The target was a STAS domain-containing protein from Pseudomonadota, and the binder was a nanobody of 125 residues.

Target sequence: MVYGFLNAFWRHSRQFRTPPGVRSSMATPPIQSVALPRIVDLDALDALREALLDALHAGPVEISAAAVERMSTNGLFMLLSAAETARRAGSELSIVKTSDAVRAAIARLGLAEAFAPLSRDR

Starting nanobody: QVQLVESGGGLVQAGGSLRLACIASGRTLKHFSAAWFRQAPGKEREFVAAISGLDGSTYYGESVKGRFTISRDNAKNTVYLQMNRLKPEDTAVYFCAAQFLAGDGARNPSLLTFWGQGTQVTVSS

A model of the two together, with the target as the first chain:
């Protein structure tokens, strides 16, 4: 998951982005808002991946998980992979709202420490 | 940034039809979810219809189910609301709203970041 996401990110950015290793922090690109669907299962993952890649290419990403009633393991790892991609691109991905289902899924898989830096809901 | 502009509102006789359009500009909105809400004078904003950017599923408020149809044309970045068998109770300002991905969460206005200015629909007896 992580390696595939990073490769796709760099393939998609070839048309218009600066080459890898060239970063500018002189302008703040607009924050990209994404809201997760109620059910994040295998059927949703292709659309989620595409939405996250598009958002990451446009700027920092804020994710709302408030509507989520079911969160798959692969969905959680895709969020972690997108956050790592953002970090490597000199950007940021955060989860600004969550749900009981997402919190429970994170806890059940022992991923609380991995997700803690992504939370911005204060 | 995404800007939403509604069009197609106006005056129509009861039993008639009207088609609203919500045109998005700024960015291409692959996988955006969109919704229509309406607000009549002195009333709370009401959910009308939504279409999921995840899988194209559609959702309707109970008062419009069977009479209204939401659809989208991705090539034009446009979402439509076809309103049939209109009643005086359908009189309201209709707002388009959208959010990337969202799914059926587009029924909840607090999850929608982008809003149009609204278009007036008036249904006469």
């Amino acid at each position: 998951m992580v390696y595939g996401f990073l490769n796709a990110f760099w393939r998609h950015s070839r048309q218009f982005r600066t080459p890898p290793g060239v970063r500018s922090s002189m302008a703040t690109p607009p924050i990209q808002s994404v809201a997760l669907p109620r059910i994040v299962d295998l059927d949703a993952l292709d659309a989620l991946r595409e939405a996250l890649l598009d958002a990451l290419h446009a700027g920092p990403v804020e994710i709302s998980a408030a509507a989520v009633e079911r969160m798959s393991t692969n969905g959680l790892f895709m969020l972690l992979s997108a956050a790592e991609t953002a970090r490597r691109a000199g950007s940021e991905l955060s989860i600004v709202k969550t749900s009981d289902a997402v919190r429970a899924a994170i806890a059940r898989l022992g991923l609380a420490e991995a997700f803690a830096p992504l939370s911005r809901d204060r | 940034q995404v800007q939403l502009v509604e069009s197609g509102g106006g005056l129509v006789q009861a039993g008639g039809s009207l088609r609203l359009a919500c045109i998005a500009s700024g960015r291409t909105l692959k996988h955006f979810s969109a919704a229509w809400f309406r607000q009549a004078p002195g009333k709370e904003r009401e959910f009308v219809a939504a279409i999921s950017g995840l899988d194209g599923s559609t959702y309707y408020g109970e008062s419009v189910k069977g009479r209204f149809t939401i659809s989208r044309d991705n090539a034009k970045n446009t979402v439509y609301l076809q309103m049939n068998r209109l009643k005086p109770e359908d009189t309201a300002v209709y707002f388009c709203a959208a959010q990337f991905l969202a799914g059926d969460g587009a029924r909840n206005p607090s999850l929608l970041t982008f809003w149009g200015q609204g278009t007036q629909v008036t249904v006469s007896s």

The site on the target combined a strand (Q32 to A35), the loop after it (L36 to R38) and a helical face running from A44 to A55. Residues are numbered sequentially along each chain, not by an antibody scheme. All structures and binding effects described here, however plausible, were computed and never measured.

## Round 1: A102→V

The starting design was the first lead. Its A102, in CDR3, shared a backbone hydrogen bond with target A35. Computed against that lead, A102→V was flat for binding and was not kept.

Valine preserved the bond and added contact with A35, while binder R27 gained contact with target A55. A backbone bond needs no particular side chain, which may explain the tolerance.

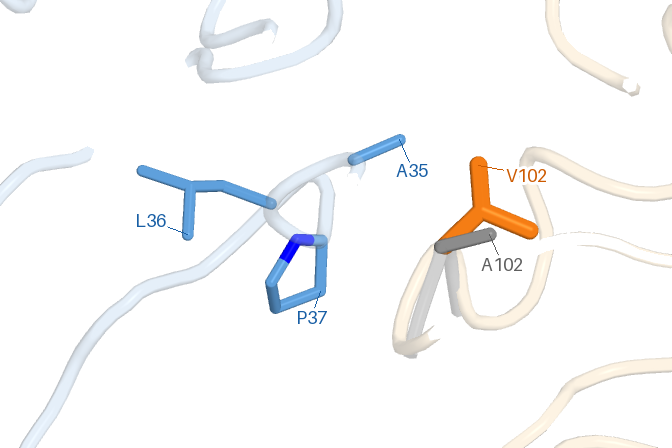
A102→V beside target A35, L36 and P37, with the old side chain gray, the new one orange and target residues blue. In every panel, a dashed line is a polar contact in that particular model; the description keeps to bonds found in a majority of the models.

## Round 2: G103→L

Binder G103, in CDR3, only grazed target P37. The G103→L variant was predicted to lose much of its affinity and was dropped.

It could not be placed reliably on the target. Glycine takes little room and permits unusual backbone angles, so leucine may have crowded or distorted the loop.

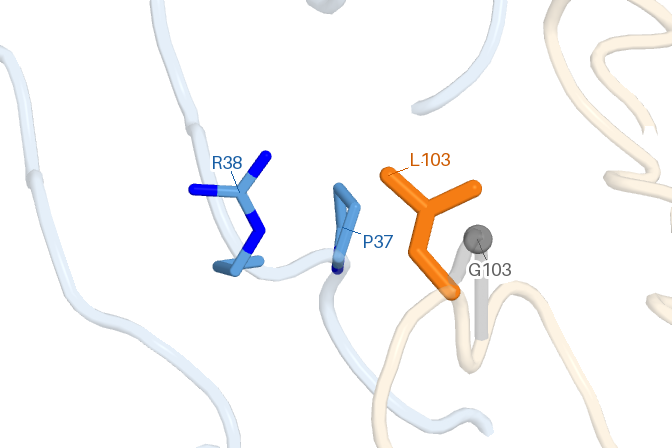
G103→L, overlaid on the lead's pose, near target P37 and R38.

## Round 3: Q99→R

Q99, in CDR3, hydrogen-bonded to target S33 and lay against S33 and A35. Carrying Q99→R, the binder was predicted to bind far worse than the current lead, which stayed in place.

No dependable complex emerged. A long, charged arginine may fit poorly where a neutral amide met the strand.

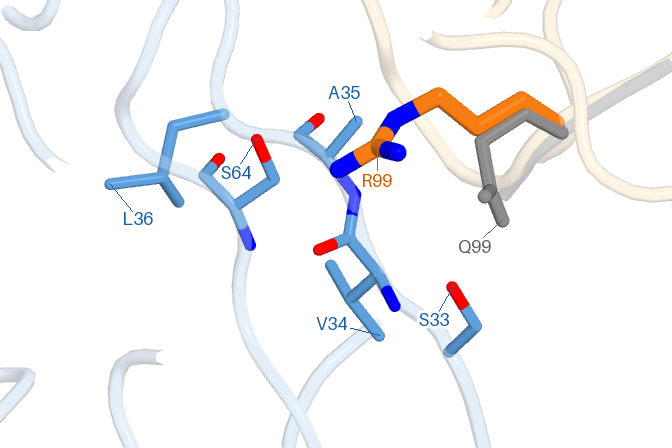
Q99→R, overlaid on the lead's pose, with target S33 to L36 and S64.

## Round 4: G103→K

This change put a flexible, positive side chain on the glycine that brushed target P37. G103→K rendered the binder far less potent in the prediction and was discarded.

Its placement was uncertain. Lysine and leucine differ sharply in polarity, so their similar outcomes pointed toward the loss of glycine itself.

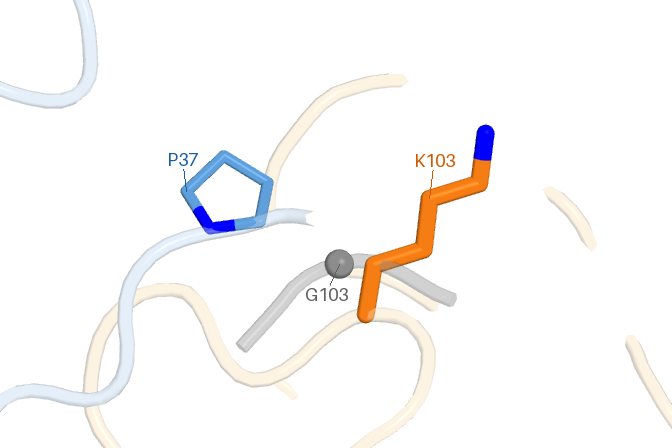
G103→K next to target P37.

## Round 5: A34→V

The binder's A34, in CDR1, had no lasting contact with the target. The computed effect of A34→V was positive for binding, and the variant became the current lead.

The valine made no lasting contact either, but binder H31 gained a hydrogen bond to target D54. The benefit was probably indirect, perhaps from a larger side chain bracing the binder's loops.

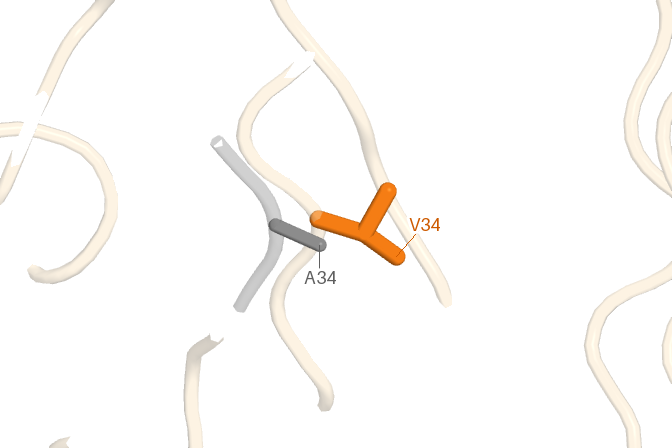
A34→V in the binder, with no target residue near enough to show.

## Round 6: H31→F

H31, in CDR1, rested against target E50 and A51 and hydrogen-bonded to D54. The H31→F variant was expected to lose a great deal of affinity and was set aside.

The model found no reliable arrangement. Phenylalanine keeps a ring but lacks histidine's hydrogen-bonding nitrogens, which probably mattered beside these acidic residues.

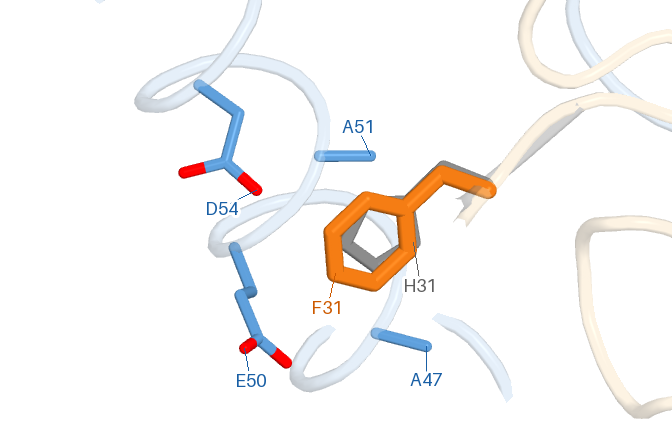
H31→F, overlaid on the lead's pose, with target A47, E50, A51 and D54.

## Round 7: R27→K and Q99→R

R27, in CDR1, hydrogen-bonded to target Q32, while Q99 lay against target A35. With R27→K and Q99→R, the binder was modelled as binding far worse than the current lead, and neither was kept.

The binding mode was unresolved. Q99→R alone had already caused a large predicted loss, so this round said little about lysine at 27.

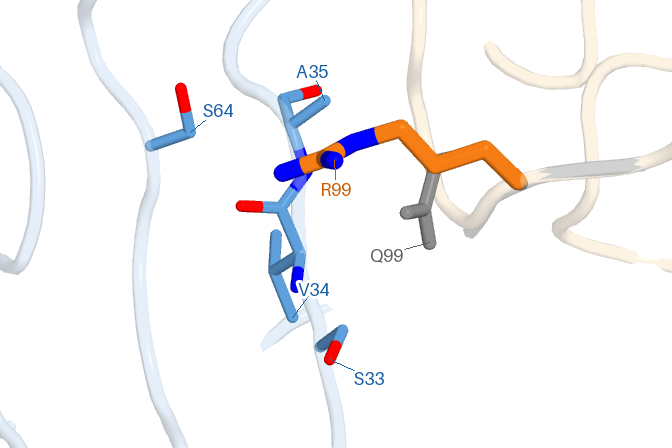
Q99→R, overlaid on the lead's pose, with target S33, V34, A35 and S64.

## Round 8: R27→N and L101→I

R27 again gave up its bond to target Q32, this time alongside L101, a CDR3 residue nestled among target V34, L48 and A51. Together, R27→N and L101→I made the binder more potent by prediction, and both entered the lead.

N27 only skimmed Q32, whereas I101 kept the leucine's partners and also reached L52. Isoleucine's branching may suit this hydrophobic patch between strand and helix, but neither change was tested alone.

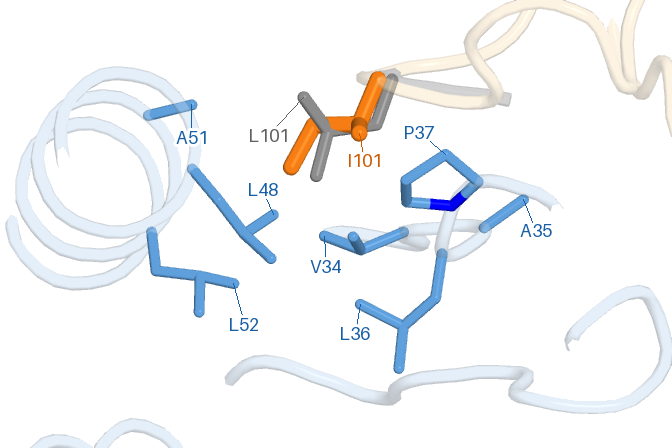
L101→I among target V34 to P37, L48, A51 and L52.

## Round 9: G103→S

A small polar residue replaced G103, still in slight contact with target P37. Computed against the current lead, G103→S was strongly negative for binding and was dropped.

Even serine left the complex ill defined. That strengthened the inference that this position needed glycine's backbone freedom or its lack of a side chain.

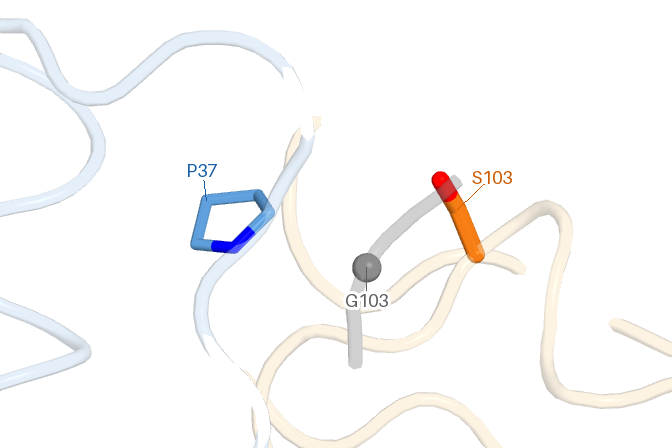
G103→S next to target P37.

## Round 10: K30→Y

K30, in CDR1, formed salt bridges with target E50 and D54. The K30→Y variant was predicted to lose affinity heavily and was not retained.

No trustworthy pose was found. Tyrosine lacks the positive charge that probably helped hold CDR1 against the acidic side of the helix.

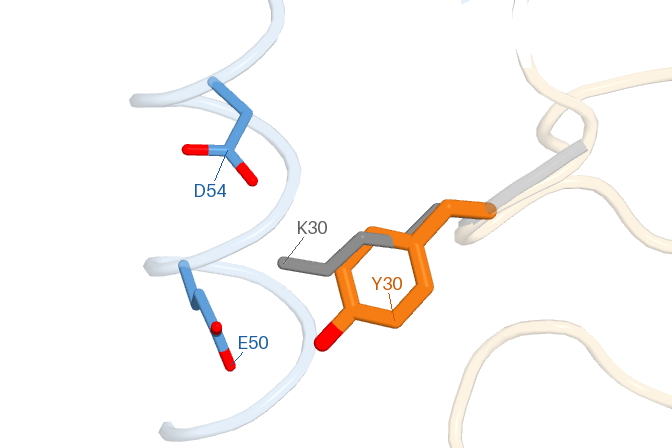
K30→Y, overlaid on the lead's pose, facing target E50 and D54.

## Round 11: G103→N and T113→R

In CDR3, G103 and T113 lightly touched target P37 and S33, respectively. Carrying G103→N and T113→R, the binder was expected to bind far worse, so the current lead stood.

Its position on the target was uncertain. Losing the glycine could have been enough, leaving the effect of arginine at 113 unknown.

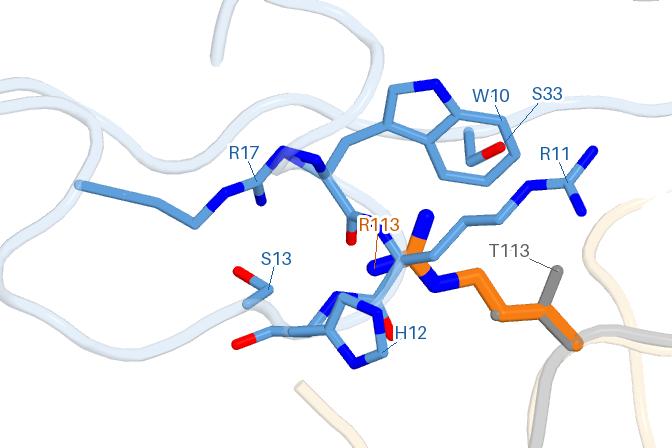
T113→R, overlaid on the lead's pose, near target W10 to S13, R17 and S33.

## Round 12: L54→I and D104→W

L54, in CDR2, sat against target P37, A47 and L48, and D104, in CDR3, formed a salt bridge with target R38. L54→I with D104→W left the binder far less potent in the model, and both were discarded.

No convincing complex formed. Trading a charge pair for a bulky ring was a plausible cause, though the reshaped side chain at 54 may have contributed.

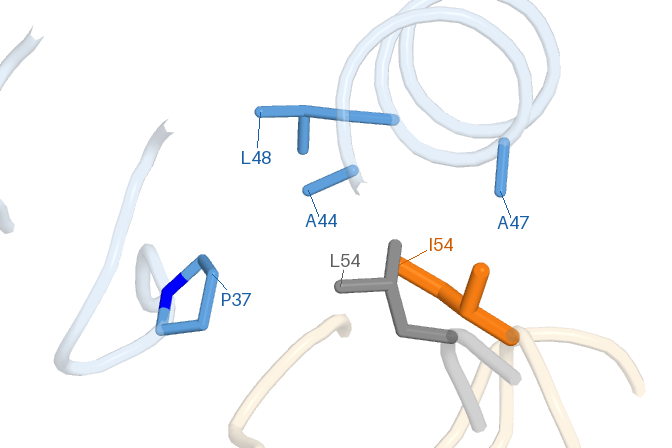
L54→I, overlaid on the lead's pose, with target P37, A44, A47 and L48.

## Round 13: I101→L and L111→R

I101 contacted target V34, L48, A51 and L52, while L111, also in CDR3, just reached target A67. The computed effect of I101→L with L111→R was strongly negative for binding, and the lead was unchanged.

The variant could not be positioned reliably. Earlier leads had accommodated leucine at 101, which cast suspicion on the new charge at 111 without isolating it.

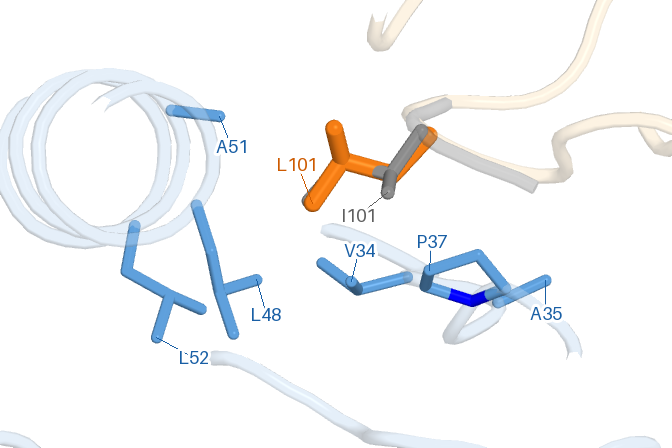
I101→L among target V34, A35, P37, L48, A51 and L52.

## Round 14: H31→N and D104→N

H31 lay along target E50, A51 and D54, hydrogen-bonding to the last, and D104 paired with target R38. The variant with H31→N and D104→N was predicted to lose much affinity and was set aside.

Its pose was unreliable. Asparagine can still hydrogen-bond, but it lacks histidine's ring and aspartate's charge, and either loss may have been responsible.

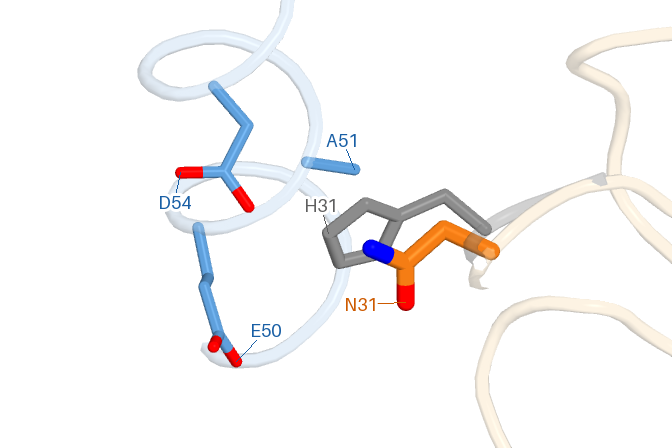
H31→N, overlaid on the lead's pose, with target E50, A51 and D54.

## Round 15: L54→Y and D104→N

L54 covered target P37, A47 and L48, and D104 held the salt bridge to target R38. With L54→Y and D104→N, the binder was modelled as binding far worse than the current lead, and neither change was kept.

No clear binding mode emerged. Tyrosine may have been too large, or the missing charge too costly. Every variant lacking D104 had fared badly, but each also carried another change.

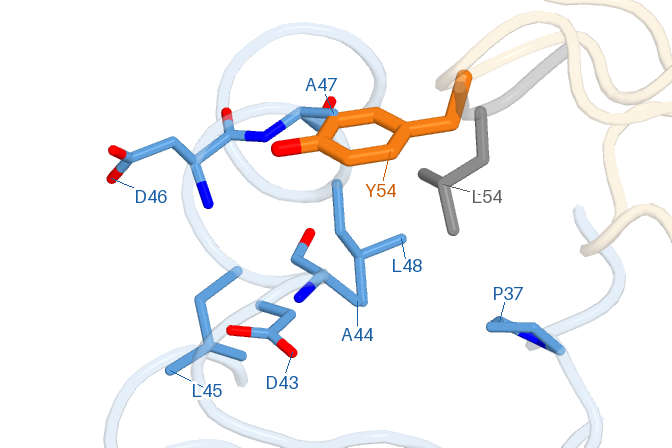
L54→Y, overlaid on the lead's pose, with target P37 and D43 to L48.

## Round 16: I101→R

I101 occupied the patch formed by target V34, L48, A51 and L52. I101→R rendered the binder far less potent by prediction and was dropped.

The model could not settle on a complex. Burying a charge among nonpolar side chains is costly, which likely explained the result.

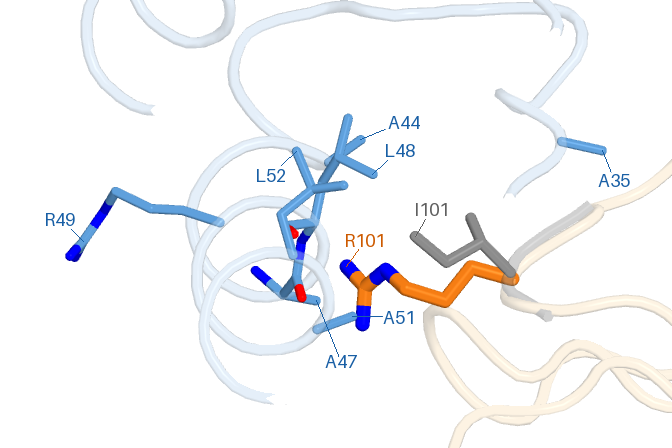
I101→R with target A35, A44, A47, L48, R49, A51 and L52.

## Round 17: F100→R

F100, in CDR3, touched target V34, A51 and A55 and shared a backbone hydrogen bond with A35. Computed against the current lead, F100→R was positive for binding and was kept.

Arginine retained the backbone bond and the contacts with V34 and A55, gave up A51, and hydrogen-bonded to Q32. Its carbon chain apparently stood in for the ring while its tip found a polar partner. Elsewhere, binder Q99 regained its bond to target S33, I101 reached P37, and L54 shifted from A47 and L48 to A44.

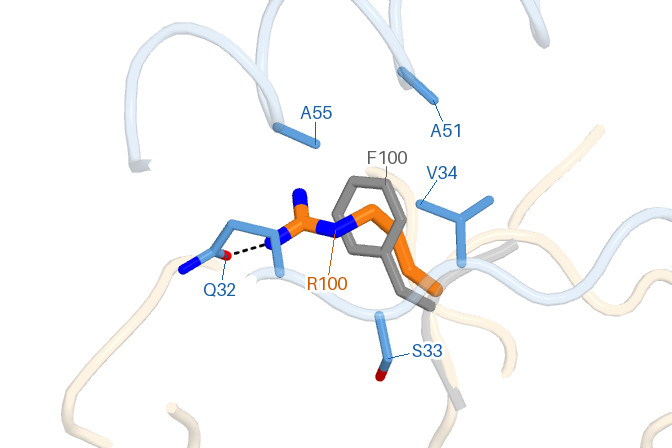
F100→R with target Q32, S33, V34, A51 and A55.

## The final design

The best design overall carried R27→N, A34→V, F100→R and L101→I. It was predicted to bind far better than the starting nanobody, with a confidently modelled interface.

Final nanobody: QVQLVESGGGLVQAGGSLRLACIASGNTLKHFSVAWFRQAPGKEREFVAAISGLDGSTYYGESVKGRFTISRDNAKNTVYLQMNRLKPEDTAVYFCAAQRIAGDGARNPSLLTFWGQGTQVTVSS

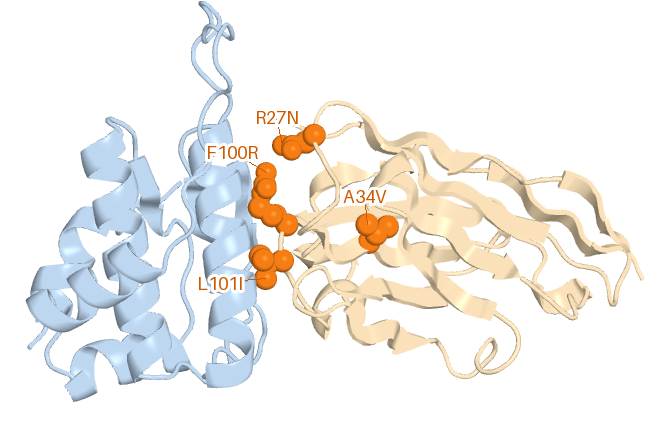
The final complex, with the target pale blue, the binder pale orange and the changed side chains as orange spheres.

## What this target wants from a binder

The predictions favored a CDR3 laid along the target's strand, with binder positions 100 and 102 bonding to the backbone of A35 and Q99 bonding to S33. Position 100 preferred arginine, which reached target Q32. Position 101 called for a branched hydrophobic side chain against target V34, P37, L48 and A51. Alanine or valine served at 102, but only glycine held up at 103.

Around this core, the predictions favored H31 for hydrogen bonding to target D54, and valine at binder position 34, probably as indirect support. K30 appeared worth keeping near the acidic helix, although its salt bridges were not among the final contacts. Leucine at 54, against target P37 and A44, and aspartate at 104, opposite R38, were supported only by paired changes.

The changes to avoid, by these predictions, were arginine at 99 or 101, an aromatic ring in place of K30 or H31, and a side chain at 103.